A single arginine stood out at this site on a bacterial glutamyl-tRNA amidotransferase: it lay in a loop, whereas the rest of the site was helical. A 70-residue minibinder was varied against this surface step by step, with each variant compared with the best design so far, the current lead. All structures and changes in binding described here were computed, and none was measured.

Target sequence: MALLDQINQDLNTALKSGDQVTVSTVRMVIANLNNARIAKGGELTDDEIIGEISKDAKRHKESIEAYKSAGRDDLVSKEQAELGVLTKYLPEQFSDEELEKMVTEAIGAIGAKTVDDMGRVVGAVMSSAGAKADGAKVASIVRQKLGNNG

Starting binder: SAVDEAMDAFRGSADDSEDDRAIIEEVFEDVKENGGTIKQLLQVAKGIFSRRGKGAVYRRFKRFVERVLQ

Backbone model:
Amino acid sequence: MALLDQINQDLNTALKSGDQVTVSTVRMVIANLNNARIAKGGELTDDEIIGEISKDAKRHKESIEAYKSAGRDDLVSKEQAELGVLTKYLPEQFSDEELEKMVTEAIGAIGAKTVDDMGRVVGAVMSSAGAKADGAKVASIVRQKLGNNG
Amino acid sequence: SAVDEAMDAFRGSADDSEDDRAIIEEVFEDVKENGGTIKQLLQVAKGIFSRRGKGAVYRRFKRFVERVLQ
């Protein structure tokens, strides 16, 4: 597996360089992948590995928001560093500017005017963007653009 | 303090698995050391249990804390 090989190589590099954040994060990833492999009963594909890392990244994002609400900048900083490591294994996403353009185009094409049209706009954008867009992020942009007219 | 009251009440309840109880105790000690409020305690706990995929444990803990201290 090319992705699993890259992950193992990155662990070895981080160990040699003393990059403790990467070591800790990648060891967590490998442990989670081993659990998934055992549950599957066979080797993981690269897409399955990306899926597991995406779940970890989502959990880190949730923890960051909770720690921010607690005013715990020390915990936020640690989670952000780990999230940065995870993100390098995930497919590159459309930028905010690209998503805003796609949302604006979809709003125009549909004739959307209020937040009641949000589902149709989000659906159109996700149909075009596929896996390169996070549905929650697209929904946030759509709500902002339709809410500004309300 | 309200955090100390919540800690005492939680220790008396003996509610969760040993692993979940240990995590909650560490959250209490962290917030006590860092001088937080009950709201901050709940948010730190939320972060920790979310990271571990234990949202149901967090929601049960949150209900306990809010009931005891309302």

In the starting model the loop arginine, R72, formed a salt bridge with D30 and lay against N34, both in the binder's second helix. The third helix supplied the rest of the interface, from Q40, beside target A70, to R51, which paired with target E79 and E82.

The first step, K46Q/R51K in the third helix, ranked lower than the start. Binder K46 had rested on target A66, while R51 had hydrogen-bonded to target H60 in addition to its salt bridges. The variant could not be placed reliably on the target. Lysine keeps arginine's charge but lacks its broad hydrogen-bonding group, a possible cause of the decline, although K46Q may also have contributed.

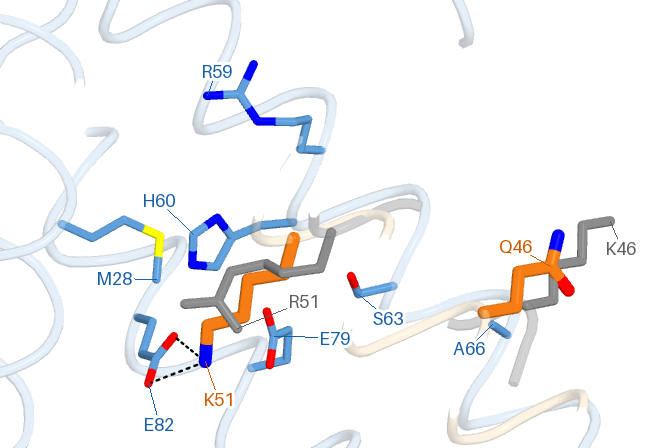
R51K and K46Q near target H60, A66, E79 and E82, with old side chains in gray, new ones in orange and target residues in blue. Throughout, dashed lines are the polar contacts of just the one model drawn; the text counts only contacts that most of the models share.

The replacement N34D, in the second helix, had a strongly negative predicted effect. Asparagine had leaned against target R72, and an acid there might seem a natural partner for the arginine. Yet no dependable complex emerged, and the contacts did not explain why.

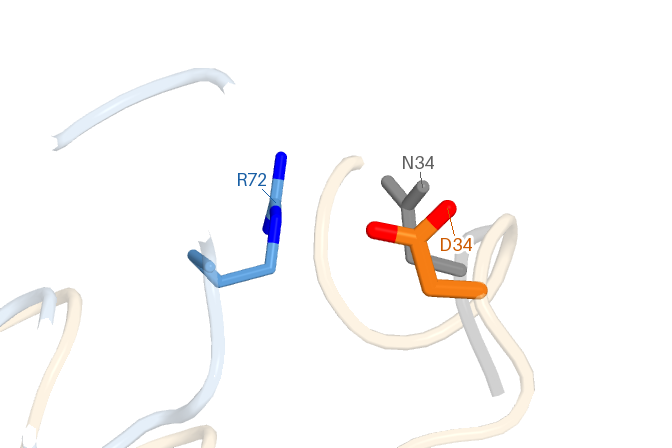
N34D overlaid on the earlier pose, beside target R72.

With D30I/Q40M, the binder ranked far lower. D30 had paired with target R72, and Q40 had hydrogen-bonded to the backbone of target A70. Neither nonpolar substitute could reproduce those bonds, which may be why the binding arrangement became uncertain, but their separate effects were unknown.

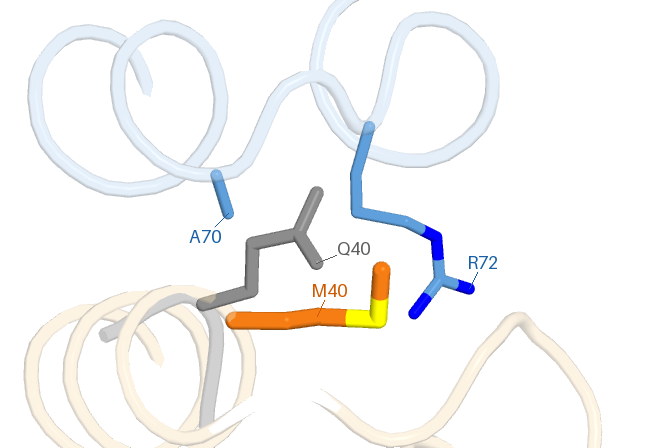
Q40M overlaid on the earlier pose, near target A70 and R72.

Next came S50V in the third helix, which ranked higher and became the current lead. Serine had only grazed target R59, E62 and S63, whereas valine settled against E62. Even a charged residue such as glutamate has a hydrocarbon stem, and a compact nonpolar group plausibly made better use of that surface.

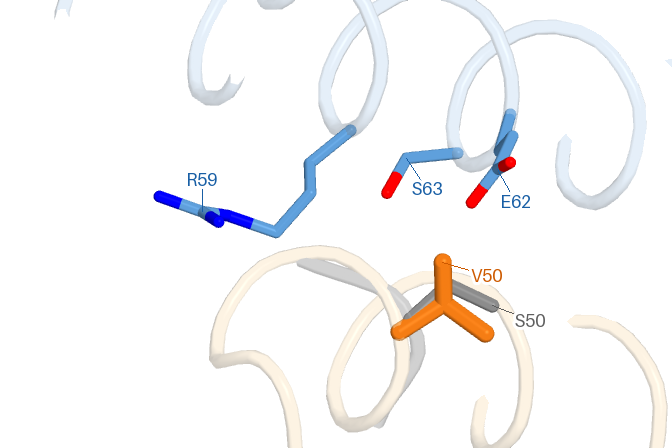
S50V with target R59, E62 and S63.

At the same position, the predicted effect of V50M was negative. Methionine merely brushed target R59 and E62. Elsewhere, binder R51 gained close contact with target E79 but lost its backbone hydrogen bond to S63, and binder N34 no longer rested on target R72. A long, flexible side chain apparently fitted less well than a short, branched one, and valine was retained.

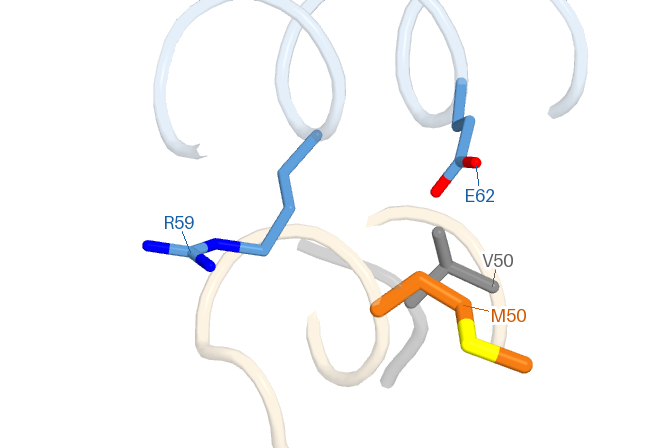
V50M beside target R59 and E62.

R51Y ranked far below the current lead. The arginine had formed salt bridges with target E79 and E82, a hydrogen bond with H60, and backbone hydrogen bonds with R59 and S63. With tyrosine, the model found no convincing placement. A neutral aromatic ring cannot balance the glutamates' charge, a likely reason for the drop.

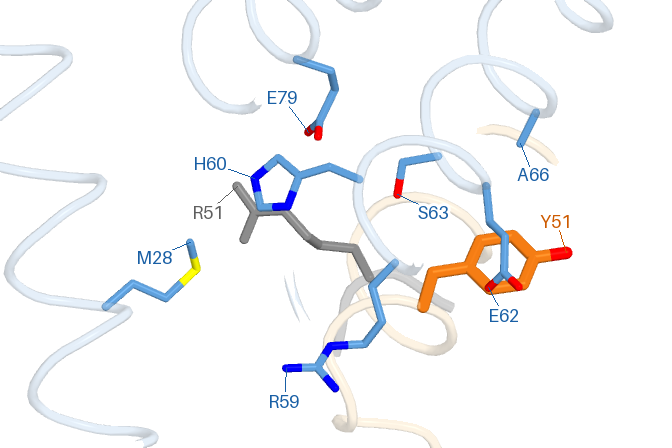
R51Y among target residues including R59, H60, S63 and E79.

For Q43V, in the third helix, the predicted effect was large and negative. Glutamine had lain across target S69 and A70, and the valine variant had no reliable position on the target. Valine offers no polar group to the serine, and its branching near the backbone is less suited to a helix. Either could have mattered here, even though valine had served well at position 50.

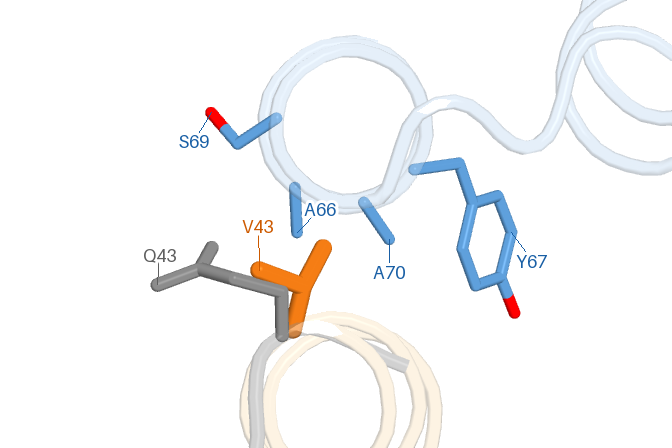
Q43V overlaid on the earlier pose, with target A66, Y67, S69 and A70.

The double replacement I48W/R51N ranked much lower. Binder I48 had contacted the ring of target Y67, and R51 had reached target E79 and E82. No trustworthy complex was obtained. Tryptophan may have crowded the tyrosine, and asparagine is short and cannot form salt bridges, but this step did not separate those explanations.

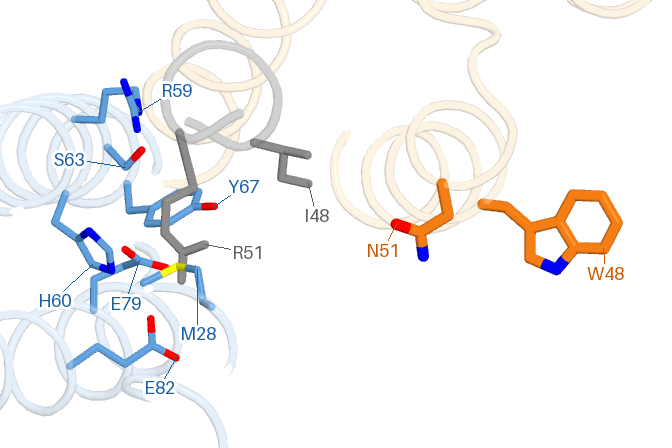
R51N and I48W overlaid on the earlier pose, near target H60, Y67, E79 and E82.

Q43D had a positive predicted effect and joined S50V in the current lead. Aspartate preserved the contacts with target S69 and A70 and added a hydrogen bond to S69. A helical turn away, binder K39 gained hydrogen bonds to that serine's side chain and backbone, while binder R51 exchanged its backbone bond to target S63 for simple packing. Taken with Q43V, this suggested that a short hydrogen-bond acceptor suited the position, and that shortness alone was insufficient.

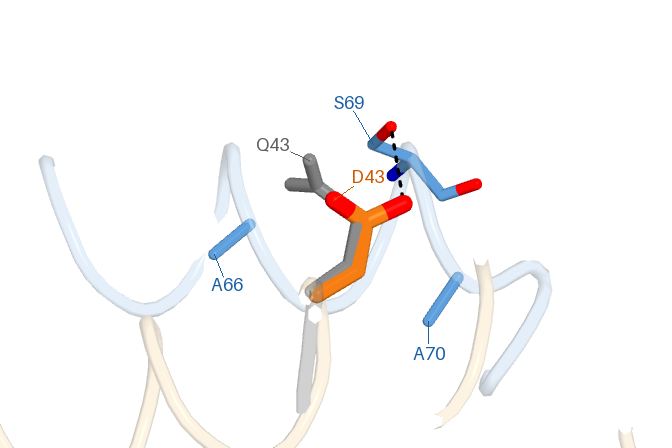
Q43D with target A66, S69 and A70.

When V44Y/G53D was introduced, the design ranked far lower. Binder V44 had made a hydrophobic contact with target L75, while G53, in a binder loop, had scarcely reached target R59. The variant's placement was unresolved. Tyrosine may have been too large for the space, or the loop may have needed glycine's flexibility.

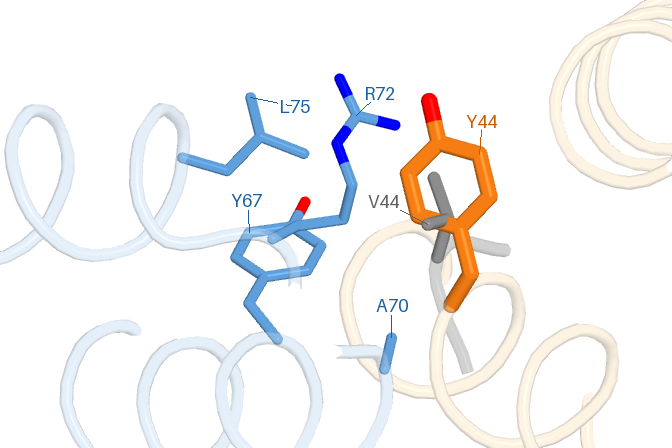
V44Y near target Y67, A70, R72 and L75.

N34K/I48A ranked higher, and both replacements were carried forward. By this stage, binder N34 and I48 had been only marginally in touch with target R72 and Y67, respectively. Lysine now lay against R72 despite their like charges, and alanine made a backbone hydrogen bond to Y67. Meanwhile, the side-chain hydrogen bonds from binder K39 and D43 to target S69 disappeared, as did that from binder R51 to target H60. A closer fit may have outweighed these costs, but neither replacement could be credited alone.

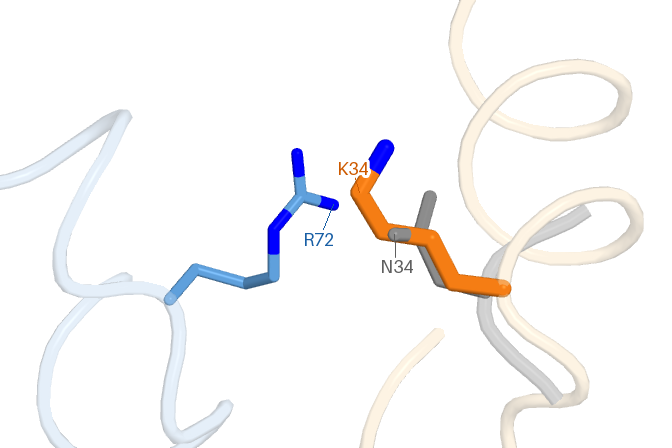
N34K beside target R72.

A14S/A22Q left the ranking essentially unchanged and was not adopted. Position 14 lay in a binder loop and position 22 in the second helix. Neither made a persistent contact with the target before or after, so the added polar groups presumably had nothing to engage across the interface.

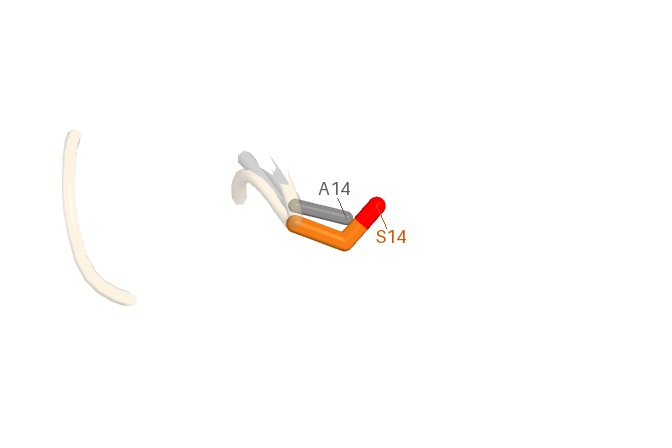
A14S, with no target residue near enough to be drawn.

The predicted effect of D30W was strongly negative. Tryptophan removed the negative charge that had paired with target R72, and the complex could no longer be modelled with confidence. Aromatic rings can stack against arginine, but nothing indicated such compensation here. Unlike D30I/Q40M, this step isolated position 30, and it pointed to a need for the salt bridge, a small side chain or both.

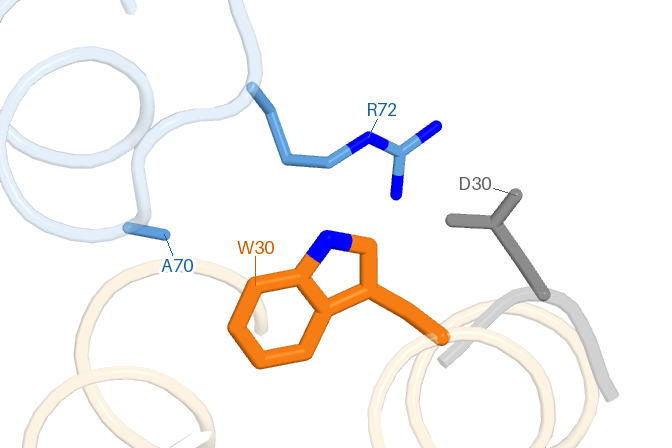
D30W near target A70 and R72.

R51Y was then tried in the updated lead, where it again ranked far lower. The arginine no longer hydrogen-bonded to target H60, but it still lay against E79 and paired with E79 and E82. Tyrosine once more gave no reliable arrangement, strengthening the inference that charge pairing was central to this position.

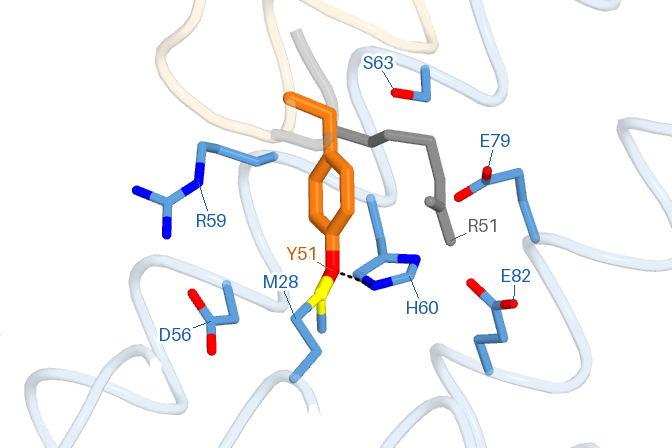
R51Y among target residues including D56, H60, E79 and E82.

G47I, within the third helix, ranked far beneath the current lead. Glycine had approached target S63 closely enough to form a backbone hydrogen bond. Although glycine is usually a poor helix former, its lack of a side chain lets helices meet tightly. Isoleucine probably obstructed that approach, though there was no well-defined complex in which to check.

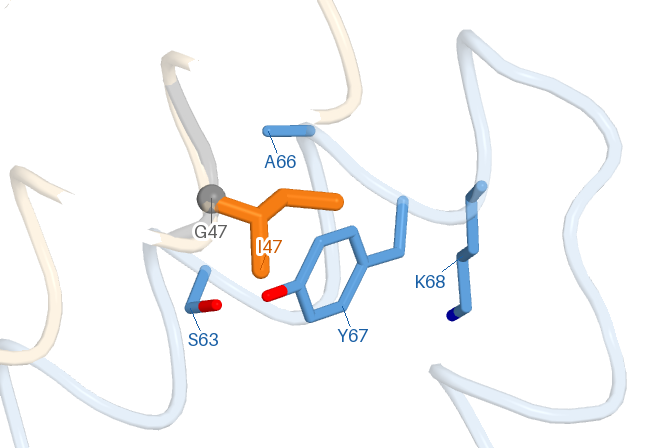
G47I overlaid on the earlier pose, with target S63, A66, Y67 and K68.

The loop replacement G36Q had a roughly neutral predicted effect. Glycine had made no lasting contact, whereas glutamine hydrogen-bonded to the backbone of target A70 and to R72, against which it also rested. However, binder V44 lost its contact with target L75. The gain and loss may have cancelled, illustrating that added hydrogen bonds need not improve a design. Glycine was kept.

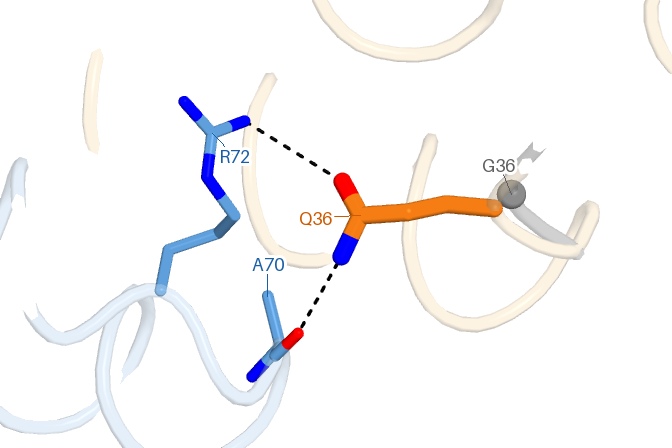
G36Q beside target A70 and R72.

G47S/R51T ranked much lower, leaving the current lead in place. Binder G47 had bonded through its backbone to target S63, and R51 had paired with target E79 and E82. The variant yielded no credible placement. Threonine's lack of charge could have accounted for the result, so it remained unclear whether serine alone would fit at position 47.

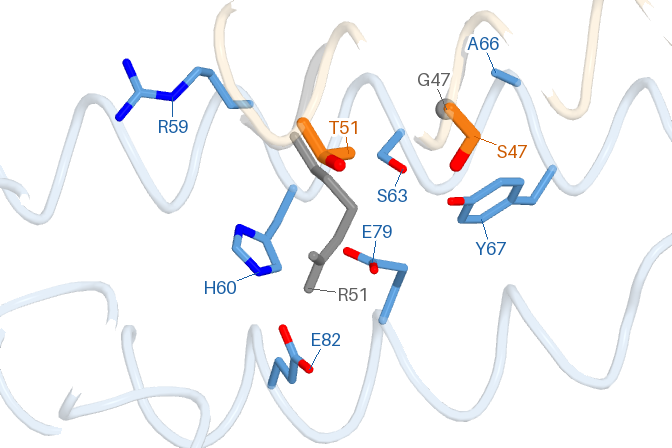
R51T and G47S overlaid on the earlier pose, near target S63, E79 and E82.

The best design overall carried N34K/Q43D/I48A/S50V. It ranked far higher than the start, and its interface was predicted with confidence.

Final binder: SAVDEAMDAFRGSADDSEDDRAIIEEVFEDVKEKGGTIKQLLDVAKGAFVRRGKGAVYRRFKRFVERVLQ

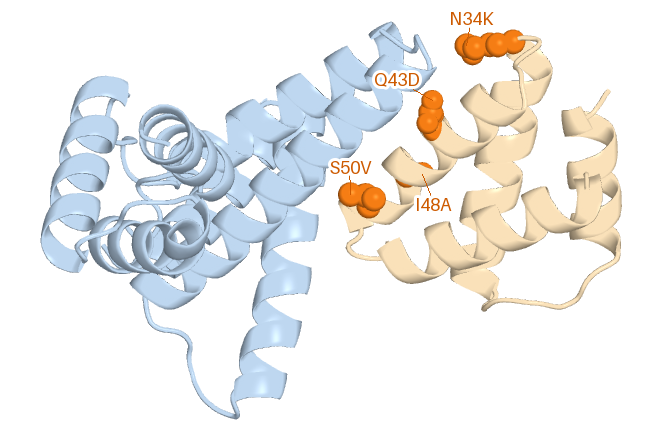
The whole final complex, with the target in pale blue, the binder in pale orange and side chains that differ from the start as orange spheres.

For this target, the predictions favored a closely fitting helix flanked by complementary charges: binder R51 facing target E79 and E82, and binder D30 facing target R72. Between them, the preferred design kept glycine at 47 beside target S63 and valine at 44 against L75. It also retained binder K39 and Q40, bonded to the backbone of target S69 and A70, and binder K46 against target A66, although none of these was varied alone. The predictions further favored a short polar aspartate at 43, a compact nonpolar valine at 50, and lysine at 34 together with alanine at 48.

They disfavored aspartate at 34, valine at 43 and methionine at 50, along with every variant that replaced D30, G47 or R51. Large aromatic residues at 44 and 48 also appeared best avoided, with the caution that each was tested only alongside another replacement.